Client: The target is ferredoxin from Calditrichota bacterium: MDPASFYYYFKIVMKKFNVTLILPDEKQYTLQVPEDQHILDIALKAGIDLPYSCLQGWCLSCAAKIIRGTINQEDSLRYFEEDRKEGFALLCTGKPESDLVLRTHANEEMRNSRQKLKLPHPKGKWGH

The starting nanobody, numbered sequentially, is: QVQLQESGGGLVQAGGSLRLSCAASGYTVSSLYMGWYRQAPGKEREFVAAISQSGNTIYADSVKGRFTISRDNAKNTVYLQMNSLKPEDTAVYYCAALKDSYSDRLYWGQGTQVTVSS

Consultant: All structures and binding effects here are computed predictions, not laboratory measurements.

Client: The binder's Tyr33, in CDR1, rests against the target's Phe10 and Met14. Is Y33W likely to strengthen binding?

Consultant: No, it probably weakens it greatly. No reliable complex emerges, perhaps because the larger ring doesn't fit against the target's helix.

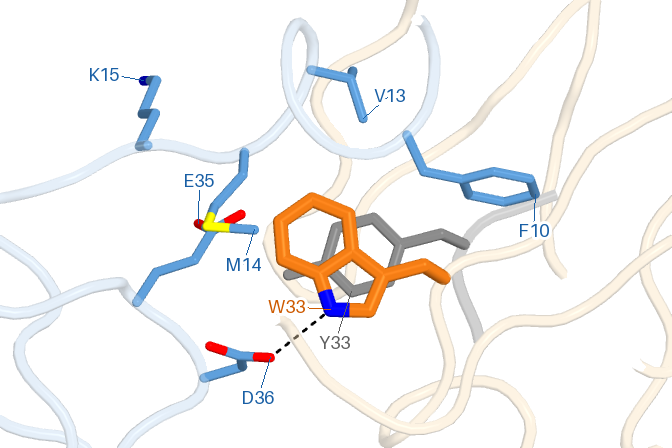
Y33W near the target's Phe10 and Met14, with the old side chain gray, the new one orange and target residues blue. Dashes in these pictures mark polar contacts in a single prediction; the discussion ignores those that don't recur across predictions.

Client: Ser103 in CDR3 grazes the target's Tyr7 and Lys11. What would you expect from S103I?

Consultant: Weaker binding, likely, with no dependable placement. Such faint contacts don't explain the loss.

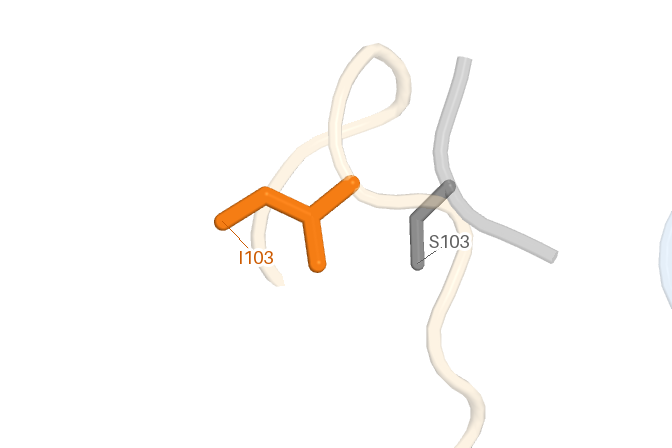
S103I, with no target residue near enough to draw.

Client: CDR3's Tyr102 lies against the target's Gln37 and Ile42. Up, down or flat after Y102D?

Consultant: Predicted binding goes down, and the docking becomes uncertain. A short, charged side chain presumably can't replace the ring's packing.

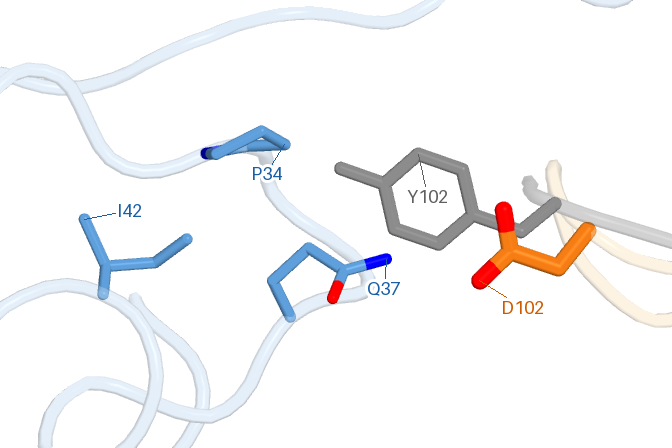
Y102D with the target's Pro34, Gln37 and Ile42.

Client: Ser52 in CDR2 touches the target's Val13. True or false: S52E would favor binding.

Consultant: False; it is predicted to disfavor binding strongly, leaving no credible pose. Glutamate may be too long and too charged beside that valine.

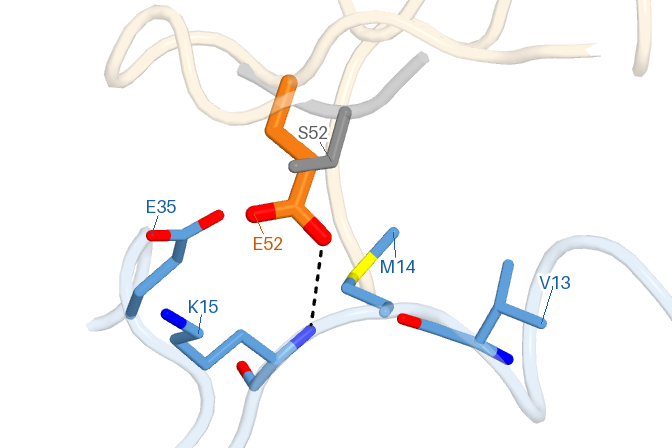
S52E near the target's Val13 and Glu35.

Client: CDR3's Leu98 nestles against the target's Tyr7 and Phe10. Is L98K likely to help?

Consultant: No, it probably weakens binding sharply. The binder finds no clear position, plausibly because burying a charge there is costly.

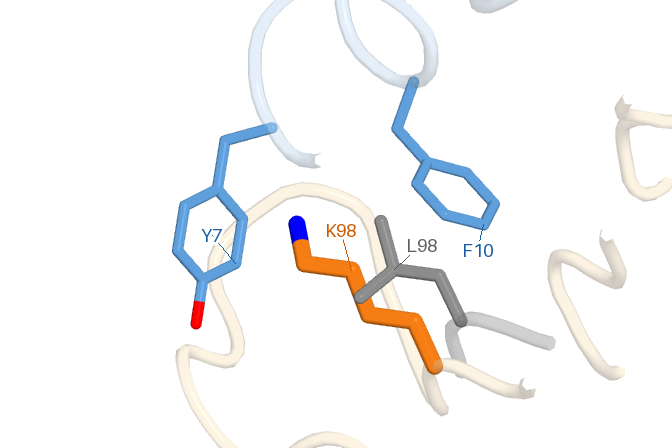
L98K beside the target's Tyr7 and Phe10.

Client: The backbone of CDR3's Asp104 hydrogen-bonds to the target's Tyr7. What would you expect from D104S?

Consultant: Expect roughly unchanged binding. Serine keeps that backbone bond, so the side chain seems to matter little.

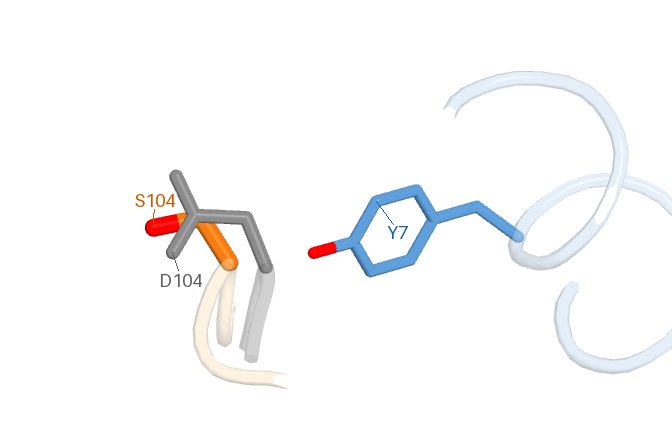
D104S beside the target's Tyr7.

Client: Back to the binder's Tyr33, against the target's Phe10 and Met14. Up, down or flat with Y33D?

Consultant: Far down, in the prediction, with no trustworthy arrangement. Together with tryptophan, this suggests the site wants a nonpolar ring of about tyrosine's size.

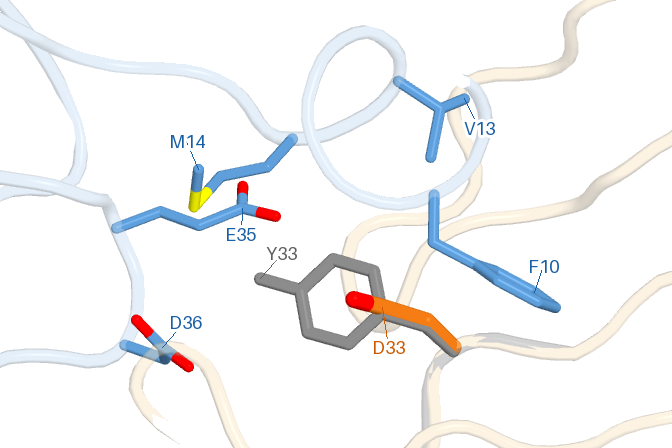
Y33D laid onto the earlier pose, near the target's Phe10, Met14 and Glu35.

Client: CDR3's Ser101 touches the target's Met14 and hydrogen-bonds to its Asp36 and Gln37. True or false: S101R would favor binding.

Consultant: False; predicted binding is essentially unaffected. The binder shifts, and arginine meets the target's Tyr7 and bonds to Gln37, but loses Asp36 and approaches the like-charged Lys45. Gains and losses may cancel.

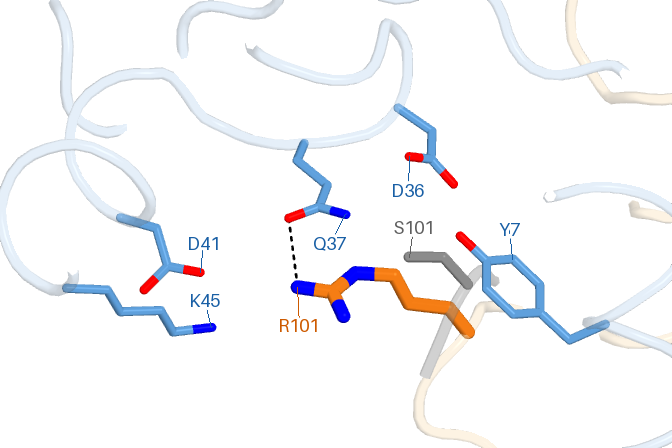
S101R with the old binder laid onto the new pose, near the target's Tyr7, Gln37 and Lys45.

Client: Asp100 in CDR3 just brushes the target's Asp36. Is D100T likely to strengthen binding?

Consultant: No, it probably weakens it, and the pose becomes doubtful. That slight contact offers no clear reason.

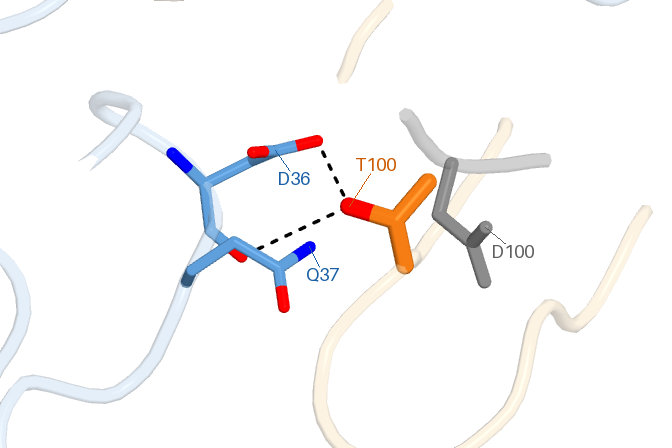
D100T near the target's Asp36 and Gln37.

Client: CDR3's Leu106 sits against the target's Phe6, Tyr7 and Phe10. What would you expect from L106I?

Consultant: Expect much the same binding. Isoleucine reaches the same rings, apparently supplying equivalent hydrophobic bulk.

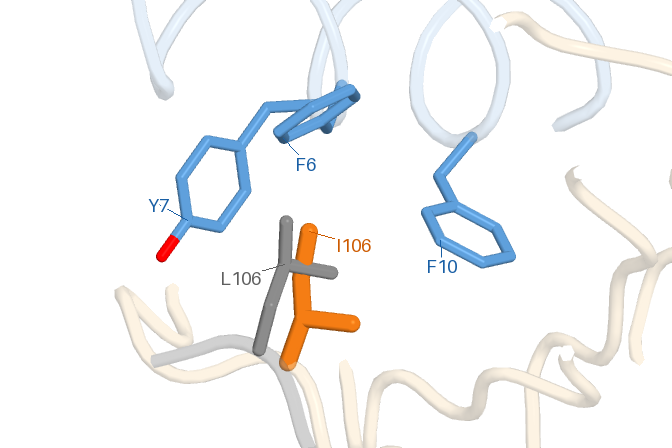
L106I with the target's Phe6, Tyr7 and Phe10.

Client: Return to the binder's Ser101, beside the target's Met14, Asp36 and Gln37. Up, down or flat after S101H?

Consultant: Predicted binding goes up, making this variant the best design so far. Histidine gives up the Gln37 hydrogen bond but keeps those to Asp36, and packs against all three target residues plus Pro34. The binder's Tyr33 and Gln53 also gain contacts with the target's Glu35. Unlike arginine, the compact ring seems to add packing without sacrificing Asp36.

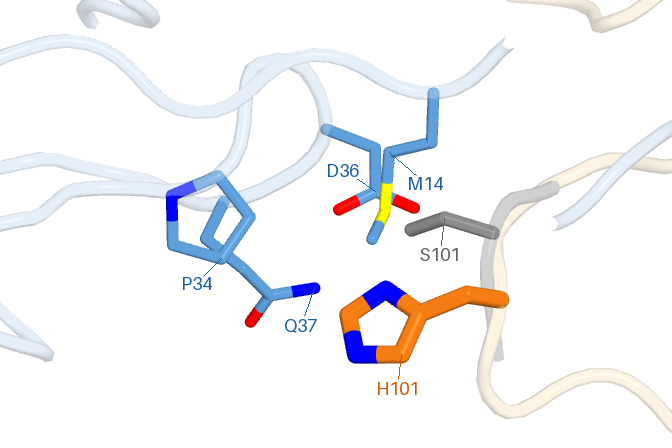
S101H among the target's Met14, Pro34, Asp36 and Gln37.

Client: With His101 kept, CDR1's Ser30 hydrogen-bonds to the target's Glu74. The binder's Leu106 touches the target's Phe6, Tyr7 and Phe10, with a backbone bond to Tyr7. True or false: S30T plus L106I would favor binding.

Consultant: False; the pair is predicted to disfavor it. Thr30 only skims Glu74, while Ile106 loses Phe10 and the backbone bond. L106I was neutral earlier, but in a different design, so neither substitution can be singled out.

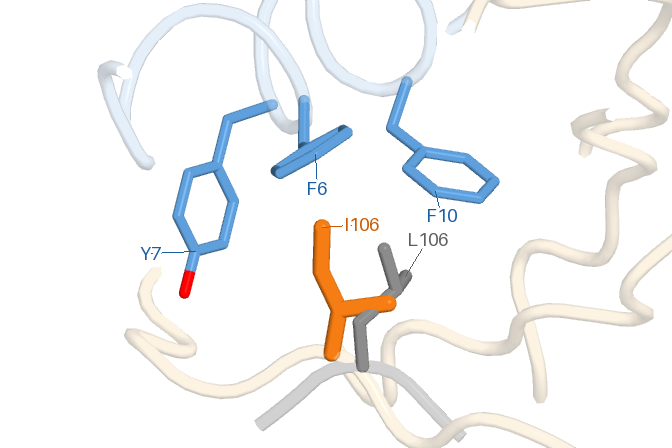
L106I with the target's Phe6, Tyr7 and Phe10.

Client: In the best design so far, Tyr33 touches the target's Phe10, Val13 and Met14 and hydrogen-bonds to Glu35 and Asp36. The binder's Leu98 still meets the target's Tyr7 and Phe10. Are Y33F and L98F together likely to strengthen binding?

Consultant: Yes, likely, and both carry forward. The binder repositions: Phe33, lacking the hydroxyl, lies against the target's Phe6, Tyr9, Phe10 and Val13, and Phe98 against Phe6, Tyr7 and Phe10. Some framework packing is lost, while CDR1 gains bonds to the target's Glu74 and Asp75. Clustering aromatic rings may explain the gain, though neither substitution earns the credit alone.

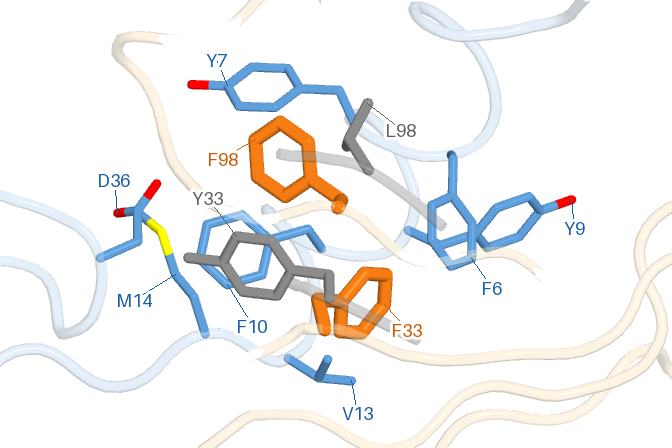
Y33F and L98F near the target's Phe6, Tyr7, Tyr9 and Phe10.

Client: CDR2's Ser54 touches the target's Lys15 and hydrogen-bonds to its Glu35. What would you expect from S54R?

Consultant: Expect much weaker binding, with no convincing complex. Although arginine could pair with glutamate, it may crowd this spot and repel Lys15.

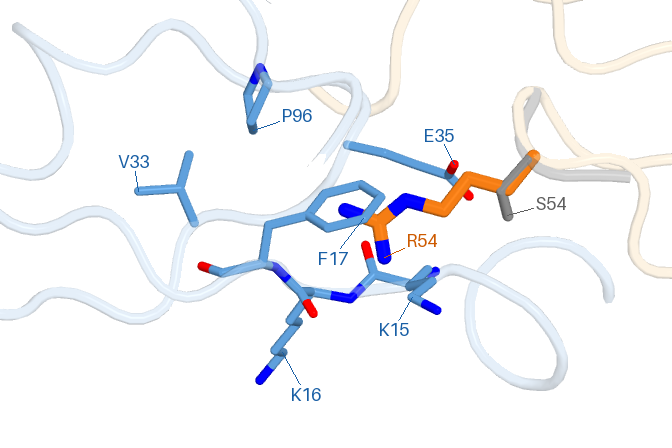
S54R laid onto the earlier pose, near the target's Lys15 and Glu35.

Client: The binder's Asp100 now touches the target's Asp36 and forms a salt bridge with Lys95, close to the like-charged Asp75. Up, down or flat after D100S?

Consultant: Up, by prediction, so it is kept. Serine trades the salt bridge for hydrogen bonds to the target's Gln37 and Asp36 backbone, and the binder's Lys99 gains a backbone bond to Lys95. Relieving repulsion may help, but threonine also removed the charge and fared worse. Serine's smaller size or the changed pose could account for the difference.

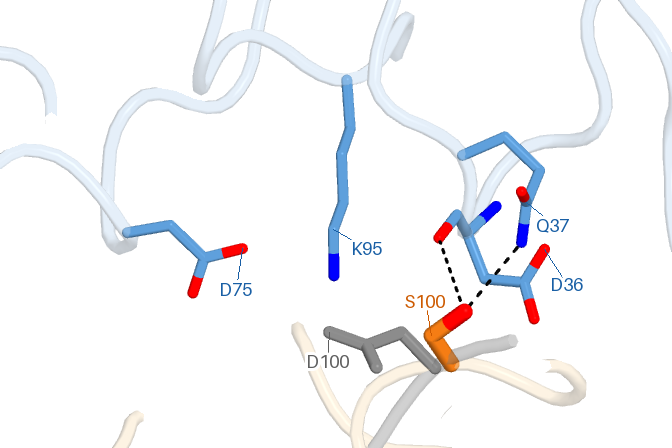
D100S with the target's Asp36, Gln37, Asp75 and Lys95.

Client: Which design comes out best overall?

Consultant: The one with Y33F, L98F, D100S and S101H, predicted to bind far better than the start, with a confidently modelled interface: QVQLQESGGGLVQAGGSLRLSCAASGYTVSSLFMGWYRQAPGKEREFVAAISQSGNTIYADSVKGRFTISRDNAKNTVYLQMNSLKPEDTAVYYCAAFKSHYSDRLYWGQGTQVTVSS

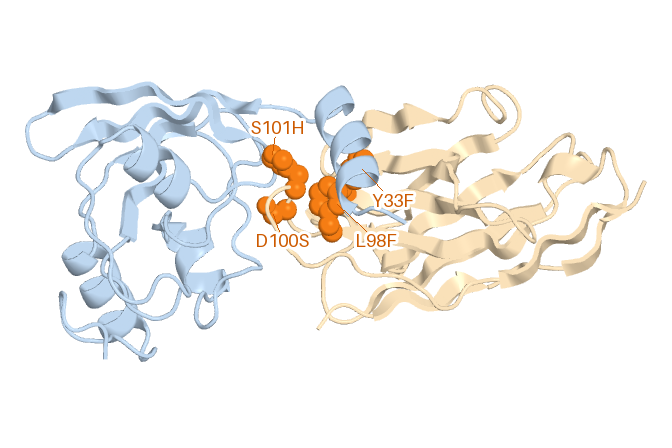
The final complex, target pale blue and binder pale orange, with changed side chains as orange spheres.

Client: What does this target want from a binder?

Consultant: The predictions favor hydrophobic cover for the target's helical Phe6, Tyr7, Tyr9, Phe10 and Val13. The binder's Phe33 and Phe98 provide it, supported by Phe47, Ile58 and Leu106.

Around that core, they favor compact hydrogen-bonding side chains: the binder's Ser54 at the target's Glu35, and Ser100 and His101 at Asp36 and Gln37. The binder's Tyr102 adds packing on Gln37, while Tyr27, Thr28 and Ser31 bond to the target's loop around Glu74.

They disfavor aspartate or tryptophan at binder position 33, lysine at 98, aspartate at 102, isoleucine at 103, and long, charged replacements for the serines at 52 and 54.